The target is a fungal-type protein kinase domain-containing protein from Hypocreomycetidae.

Target sequence, possibly a single domain: MHSLASTRPHIISVVTTTLLQKLYRDAAQDIEYQSSTFWQVWLQRAFHEDEYMVSCESSPDDSRRRVDAVVKRYDEPNDILSAMLWIEFKHPTGNVKQVEAQALDVAGRYIRTNSLQFVYVMTTVGVSFRVWTVRAFDQLSDQLSDQLSLIPFNGGPADAARSQYIDANSPGAEALTRFVGTVKNFPPLRITPVIPSQAFP

Starting nanobody, numbered sequentially: QVQLVESGGGLVQPGGSLRLSCAASGSISKISLVGWYRQAPGEQRESVASMFFDGFTTYADSVKGRFTISRDNAKNTVALQMNSLKPEDTAVYYCHAILYRRGRYTHYWGQGTQVTVSS

Computed backbone of the complex, before any changes:
């Protein structure tokens, strides 16, 4: 049996190109905009297929610069864009509890507005990340905050702990590659299953 | 093309147990959601239990604590263990799957299996 295309080893690190290596090094030096730049470039490459759009927004709020990113998928038959993955970035010295709370709030608002079963979430501090899902446990309701939590994608404790964040240039970053594959292969579904109108035979 | 085949239905006394099984055949690449619906005579079809691609489960309130959905990843089967059965559980039970392929969700349904709970 010969298959050359299917035998490549998994990338241990997600810092795979000379450009990404440069951006990673600059972000590791605690330069305010460099970690978000690293992640924005990385996300665009990770979701390069034509049906995906990576949007990055920054708040003009006078308190502190924030850069949010969202990965959307174009559903061509229905001509709609649906958010699949919400990303919150934080400075390397930022509060992991705060970034996780912000991500949960955004995801929860989106789930309620769109009646979804779940969405994907990524949080970063500097060049380190965690990946999550957020789920509705019952029918979507105005009480979702009581039922919503960040669920670690790869298991492990759900508590906010910097030690649980994975550096992008480490062996553990393989988890991010698997997460991206999951996001692409299992888009969020609506809570209410709609029985198709076609009759059973 | 995907086919879903249910088995395990039948007649059982109140308080008894049944185990339904659903085997998926054909080309299966990405099952997003698999589960069970039921329809009693004169009633609307309702969701009973579901399992997502990552193992997350949901249950109708009327069956929580009595029914358990499980999956055998090696055989592409999903099962519904039904305990403490009541006459109200009498229905045709349908296996349901949602697959994600080429940017679309496709729904597949089995033909159904009758469950009758009668004294």
């Amino acid at each position: 049996m010969h298959s050359l295309a299917s035998t490549r080893p998994h990338i241990i690190s997600v810092v795979t190109t000379t450009l990404l290596q440069k951006l990673y090094r600059d972000a590791a030096q605690d330069i305010e905009y460099q970690s978000s730049t690293f992640w924005q470039v990385w996300l665009q490459r990770a979701f390069h297929e034509d049906e995906y759009m990576v949007s990055c927004e920054s708040s003009p709020d006078d308190s502190r610069r924030r850069v949010d990113a969202v990965v959307k998928r174009y559903d061509e038959p229905n001509d709609i864009l649906s958010a699949m993955l919400w990303i919150e970035f934080k400075h390397p010295t930022g509060n992991v509890k705060q970034v996780e709370a912000q991500a949960l709030d955004v995801a929860g608002r989106y789930i309620r507005t769109n009646s979804l079963q779940f969405v994907y979430v990524m949080t970063t501090v500097g060049v380190s990340f965690r990946v999550w899902t957020v789920r509705a446990f019952d029918q979507l309701s105005d009480q979702l905050s009581d039922q919503l939590s960040l669920i670690p994608f790869n298991g492990g404790p759900a508590d906010a702990a910097r030690s649980q964040y994975i550096d992008a240039n480490s062996p553990g970053a393989e988890a991010l590659t698997r997460f991206v594959g999951t996001v692409k292969n299992f888009p969020p579904l609506r809570i209410t299953p709609v029985i198709p109108s076609q009759a059973f035979p | 093309q995907v086919q879903l085949v249910e088995s395990g239905g039948g007649l059982v006394q109140p308080g008894g147990s049944l185990r339904l099984s659903c085997a998926a055949s054909g080309s299966i690449s990405k099952i997003s959601l698999v589960g069970w619906y039921r329809q009693a005579p004169g009633e609307q079809r309702e969701s009973v239990a579901s399992m997502f691609f990552d193992g997350f489960t949901t249950y109708a309130d009327s069956v929580k604590g009595r029914f358990t959905i499980s999956r055998d990843n090696a055989k592409n089967t999903v099962a519904l263990q039904m305990n403490s059965l009541k006459p109200e559980d009498t229905a045709v039970y349908y296996c349901h799957a949602i697959l994600y392929r080429r940017g679309r969700y496709t729904h597949y349904w089995g033909q159904g299996t009758q469950v009758t709970v009668s004294s």

All structures and binding outcomes here were predicted by computation, and none came from an assay.

The first step combined F56Y in CDR2 with Y105F in CDR3, a pair predicted to be highly advantageous. The starting nanobody had no reliable binding pose, whereas this variant settled with Tyr56 against the target's Arg135 and Phe105 against its Pro187 and Leu189. Removing a hydroxyl plausibly suited that nonpolar loop, although neither mutation was tested alone here. The variant became the parent, the design on which further mutations were made.

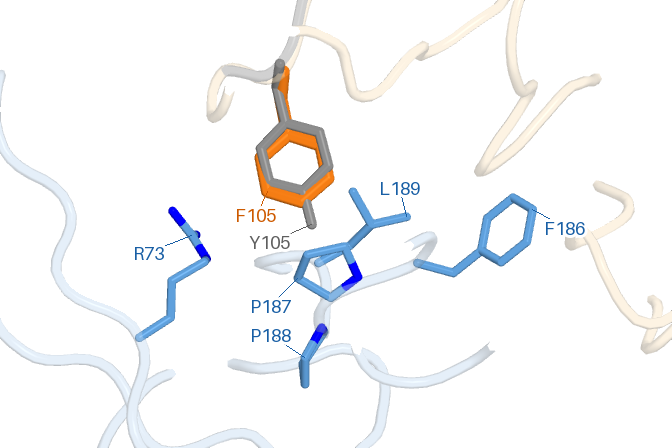
Y105F near target Pro187 and Leu189, with the old side chain in gray, the new in orange and target residues in blue. Each close-up shows one of several predicted models, with close polar atoms joined by dashes; the text goes by what most predictions agree on, which may be fewer bonds.

F53N, in CDR2, was predicted to be severely damaging. The parent's Phe53 had nestled among the target's Phe118, Tyr120, Thr182 and Phe186, and with asparagine no dependable pose emerged. A small polar amide was probably a poor match for this largely aromatic patch.

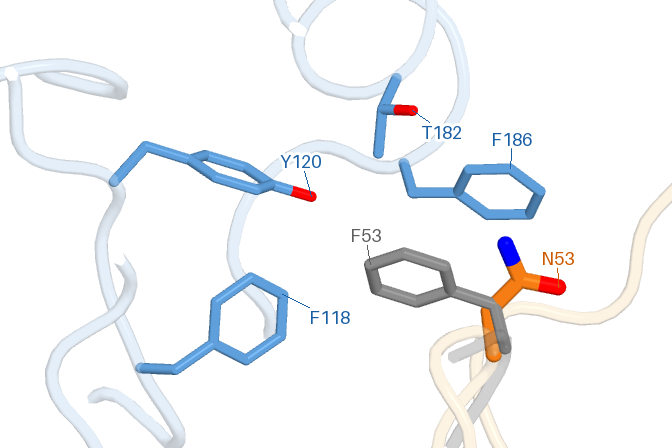
F53N overlaid on the parent's pose, with target Phe118, Tyr120, Thr182 and Phe186.

Pairing K30Q in CDR1 with F53M also proved severely damaging in the prediction. Lys30 had rested on the target's Asn185 and Phe186, but the variant could not be placed with confidence. Flexible methionine may have failed to replace the flat ring of Phe53, though K30Q could have shared the blame.

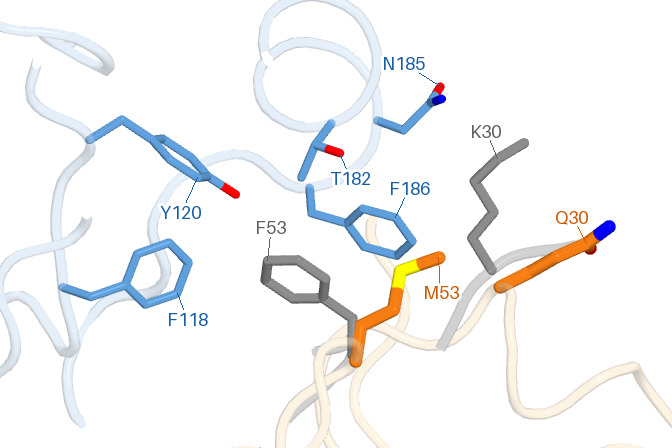
F53M and K30Q overlaid on the parent's pose, with target Phe118, Tyr120, Thr182, Asn185 and Phe186.

Two CDR2 mutations, F52I and D54N, were together predicted to be tolerated. Phe52 had touched the target's Gln117, Phe118 and Leu189, of which isoleucine kept only Phe118. Uncharged Asn54 gave up the salt bridge to target Arg135. The pose shifted, and new hydrogen bonds, from Tyr56 to target Thr133 and from Thr57 to Arg135 through the backbone, may have compensated. The parent was retained.

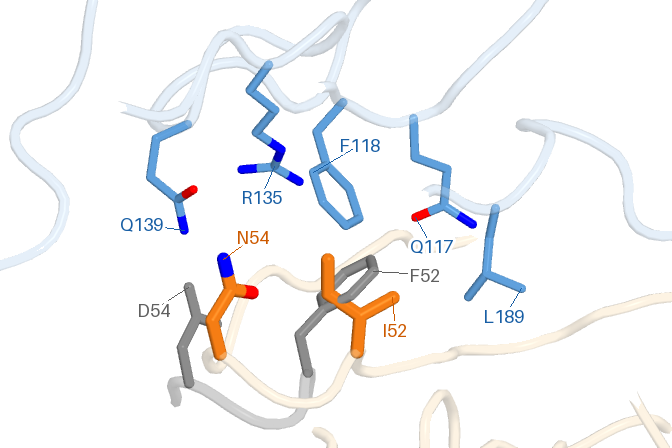
F52I and D54N beside target Gln117, Phe118, Arg135 and Leu189.

Next came I31M in CDR1, which was predicted to be advantageous. Both isoleucine and methionine only grazed the target's Phe186, so the contacts did not explain the gain. Met31 was carried forward.

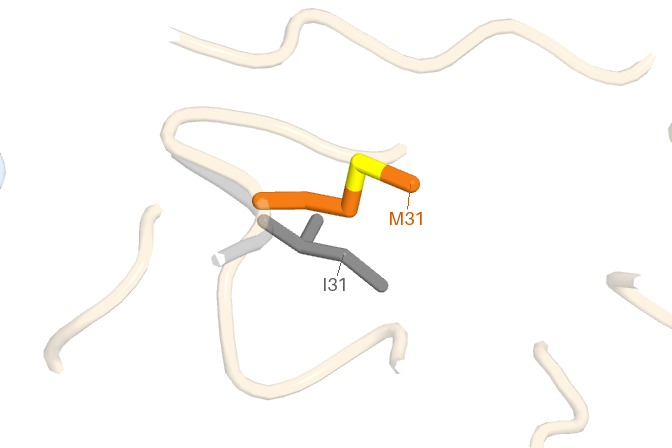
I31M, with no target residue close enough to be drawn.

For D54T in CDR2, the predicted effect was damaging. Threonine traded the salt bridge with target Arg135 for hydrogen bonds and packing around Gln117, Phe118 and Arg135. The nanobody moved, separating its Phe52 from Phe118, Phe53 from Tyr120 and Tyr56 from Arg135. Since asparagine had been tolerated here alongside F52I, this rearrangement may have mattered more than the lost charge alone.

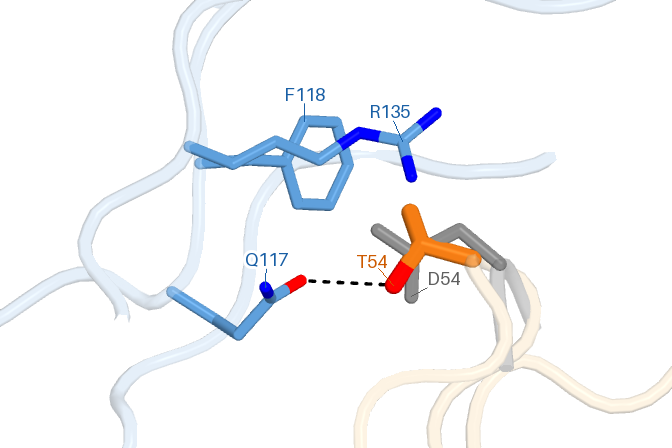
D54T near target Gln117, Phe118 and Arg135, with the old binder laid onto the new pose.

S29L in CDR1 and F52S in CDR2 were jointly predicted to be neutral. Residue 29 skimmed the target's Phe186 before and after. Small, polar Ser52 lost the ring's packing and merely brushed target Arg135, but in the shifted pose the nanobody's Ile98 reached Leu189, perhaps filling in. Neither mutation was kept.

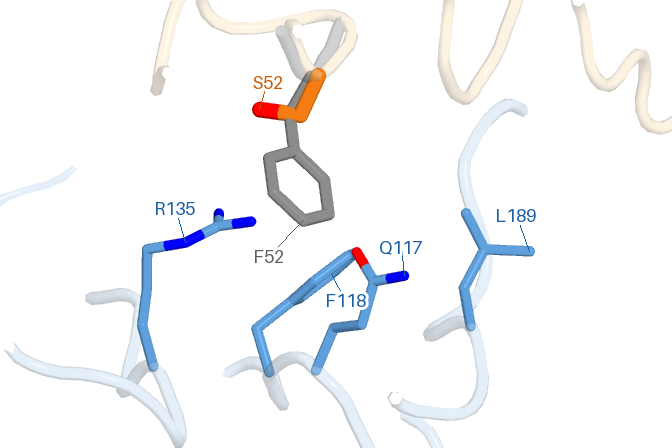
F52S with target Gln117, Phe118, Arg135 and Leu189.

The following step joined F52L in CDR2 to R101G in CDR3 and was predicted to be advantageous. Leu52 kept a hydrophobic contact with target Phe118, while residue 101 had no lasting contact in either form. Elsewhere, the nanobody's Leu33 met Leu189, its Tyr100 hydrogen-bonded to Glu51 and its Arg104 formed a salt bridge with Glu76, although its Phe53 left Tyr120. A smaller residue 52 or a more flexible CDR3 might have allowed these gains. Both mutations entered the parent.

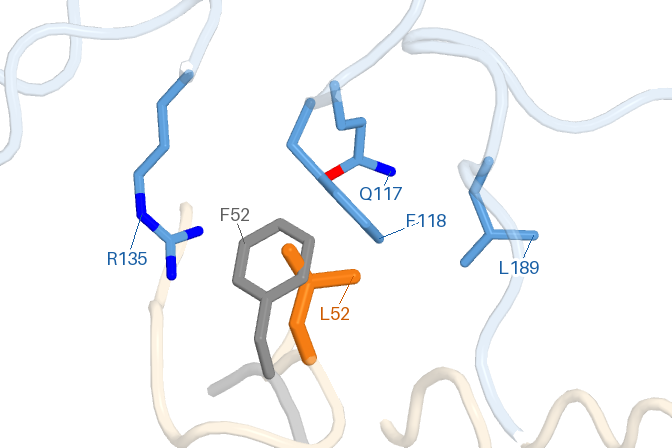
F52L with target Gln117, Phe118, Arg135 and Leu189.

Y56N, in CDR2, was predicted to be tolerated. Asparagine still lay against the target's Arg135 but no longer reached Gln139, and the hydrogen bond from Tyr100 to target Glu51 disappeared. A ring seemed optional at position 56, but without a gain the parent kept tyrosine.

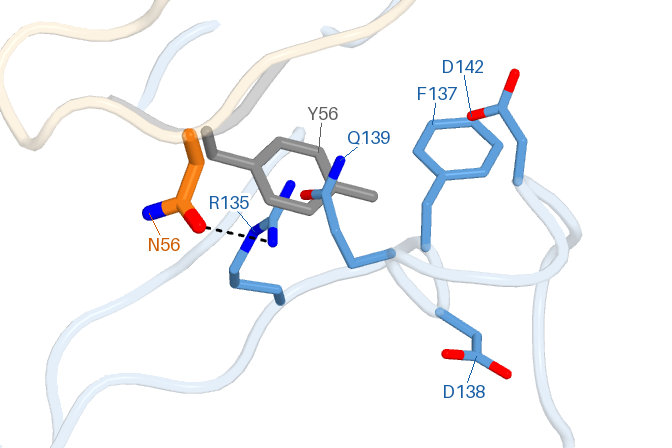
Y56N near target Arg135 and Gln139.

With F53L, the CDR2 change was predicted to be severely damaging. Phe53 had been packed against the target's Phe118, Thr182 and Phe186, and leucine left the nanobody without a credible pose. Hydrophobicity alone was evidently insufficient, suggesting that the patch needed the size and flat shape of a ring.

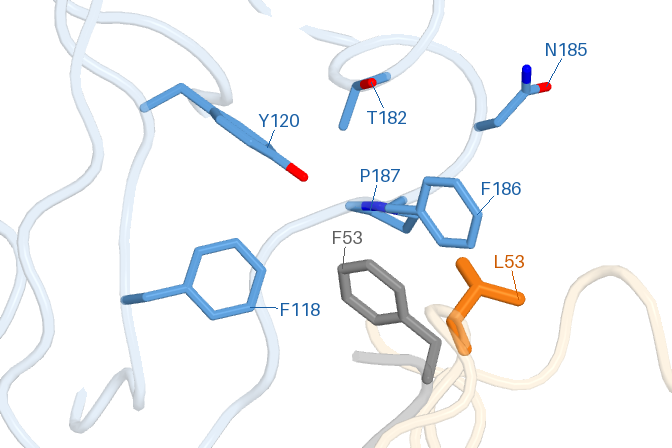
F53L among target Phe118, Thr182 and Phe186.

In CDR3, Y100D was predicted to be strongly damaging. Tyrosine had hydrogen-bonded to the target's Glu51 and leaned on Arg73 and Pro187. Aspartate kept the Pro187 contact and formed a salt bridge with Arg73, but the Glu51 bond vanished, as did the bridge from Arg104 to target Glu76. One new charge pair apparently could not repay these losses, particularly with acidic residues nearby.

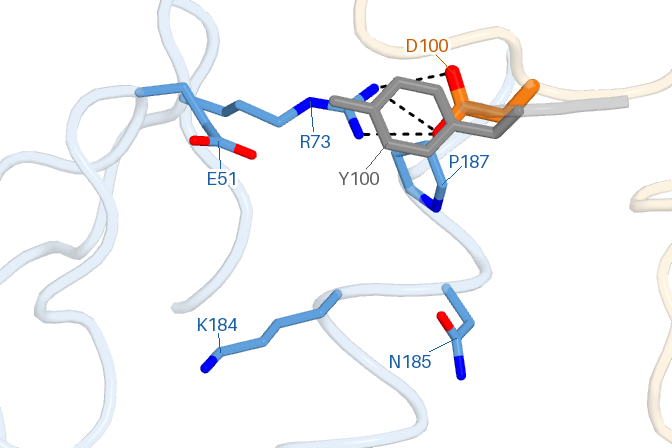
Y100D beside target Glu51, Arg73 and Pro187.

A large damaging effect was predicted for F105L, in CDR3. Phenylalanine had spanned the target's Pro187 and Leu189, whereas leucine reached only Leu189. Arg104 again lost target Glu76, and a new contact between framework Trp109 and target Ala199 did not make up the difference. The ring probably both covered the proline and steadied CDR3.

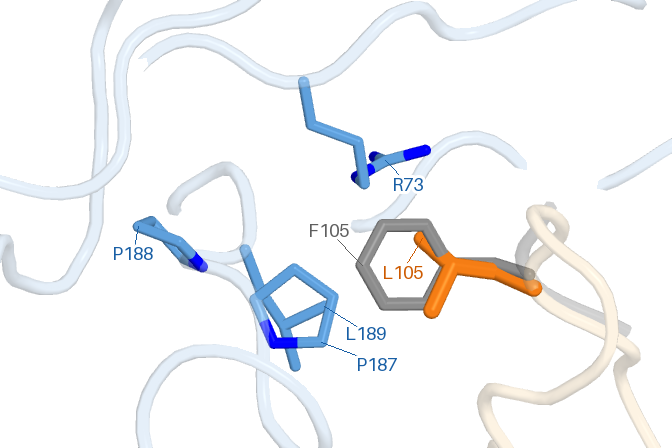
F105L against target Pro187 and Leu189.

Y59N, in CDR2, was predicted to be neutral and was not adopted. Both residues made a backbone hydrogen bond to the target's Asp142, an interaction that presumably depended little on the side chain.

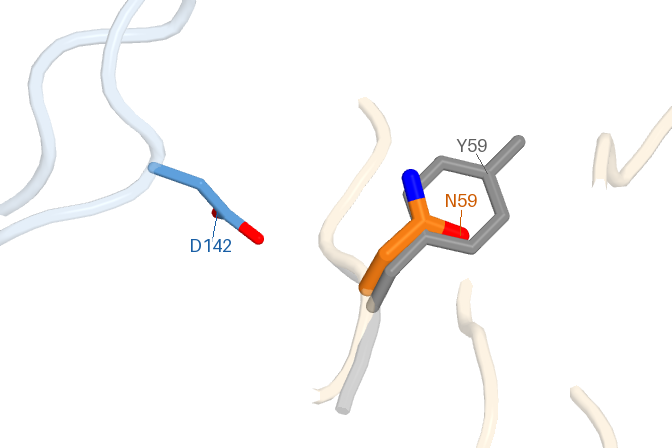
Y59N beside target Asp142.

Y56F restored the original CDR2 residue and was predicted to be tolerated. Phenylalanine kept the contacts with target Arg135 and Gln139 and added Phe137. The nanobody's His107 and Trp109 also reached target Val194 and Ala199, without net benefit, so Tyr56 stayed. The dispensable hydroxyl suggested that Y105F had driven the first step, although the background had since changed.

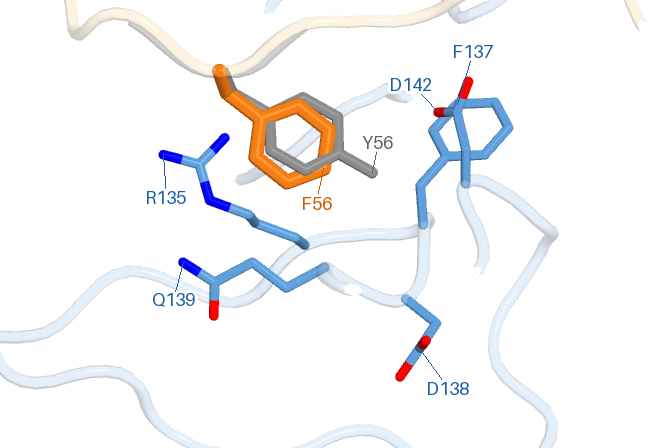
Y56F with target Arg135, Phe137 and Gln139.

The CDR1 mutation K30R was likewise predicted to be neutral. Lysine had made only glancing contact with the target's Phe186, and arginine, equally positive, lightly touched both Asn185 and Phe186. The parent stood.

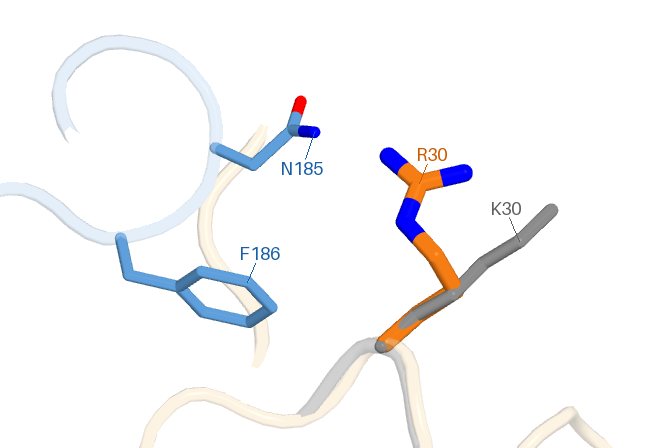
K30R near target Asn185 and Phe186.

K30F in CDR1 together with G103K in CDR3 was predicted to be tolerated. Phe30 still only grazed target Phe186. Gly103 had hovered near the target's Glu51 and residues 73 to 77, while lysine formed a salt bridge with Asp50, packed on Glu51 and Glu76, and made a main-chain hydrogen bond with Glu76. The nanobody's Asp61, however, approached the target's Asp142, and repulsion may have offset these gains. The pair was not kept.

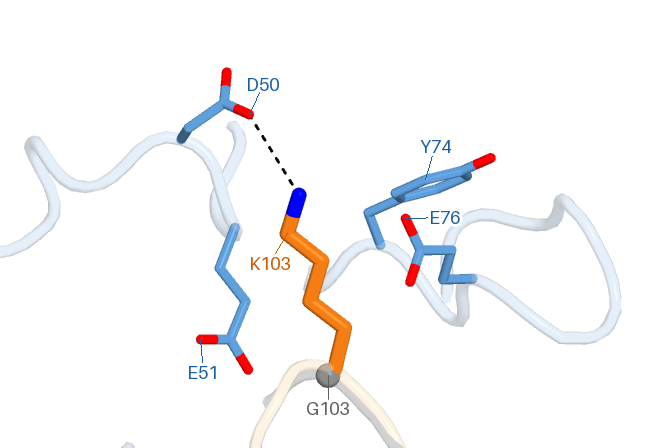
G103K among target Asp50, Glu51, Tyr74 and Glu76.

The best design overall carried I31M, F52L, F56Y, R101G and Y105F. It had a confidently modelled interface and was predicted to bind far better than the starting nanobody.

Final sequence: QVQLVESGGGLVQPGGSLRLSCAASGSISKMSLVGWYRQAPGEQRESVASMLFDGYTTYADSVKGRFTISRDNAKNTVALQMNSLKPEDTAVYYCHAILYGRGRFTHYWGQGTQVTVSS

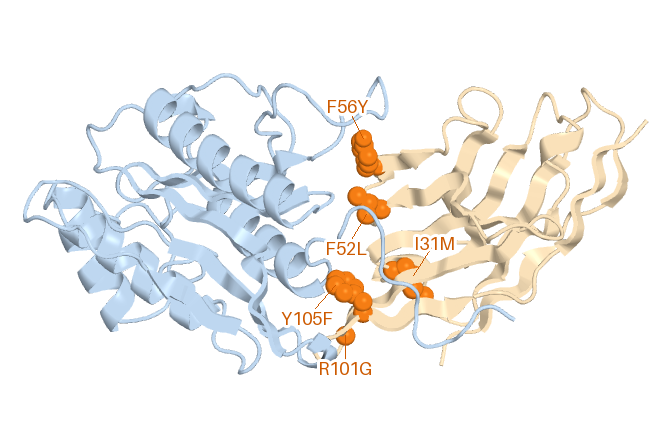
The final complex, with the target in pale blue, the binder in pale orange and side chains that differ from the start as orange spheres.

The predictions favored three aromatic anchors on the nanobody: Phe53 against the target's Phe118, Thr182 and Phe186; Phe105 across its Pro187 and Leu189; and Tyr100 on its Arg73 and Pro187, with a hydrogen bond to Glu51. Around them, the favored design set Leu52 on target Phe118 and paired Asp54, Lys64 and Arg104 with the oppositely charged Arg135, Asp142 and Glu76. Framework residues Arg45, Tyr94 and Trp109 rested on the target's proline-rich tail but were never varied.

Met31 and, together with Leu52, Gly101 were also favored despite little direct contact, while positions 29, 30, 56, 59 and 103 accepted other side chains. The predictions argued against smaller or non-aromatic residues at the three anchors, against threonine at position 54, and against assuming that a new salt bridge would improve binding.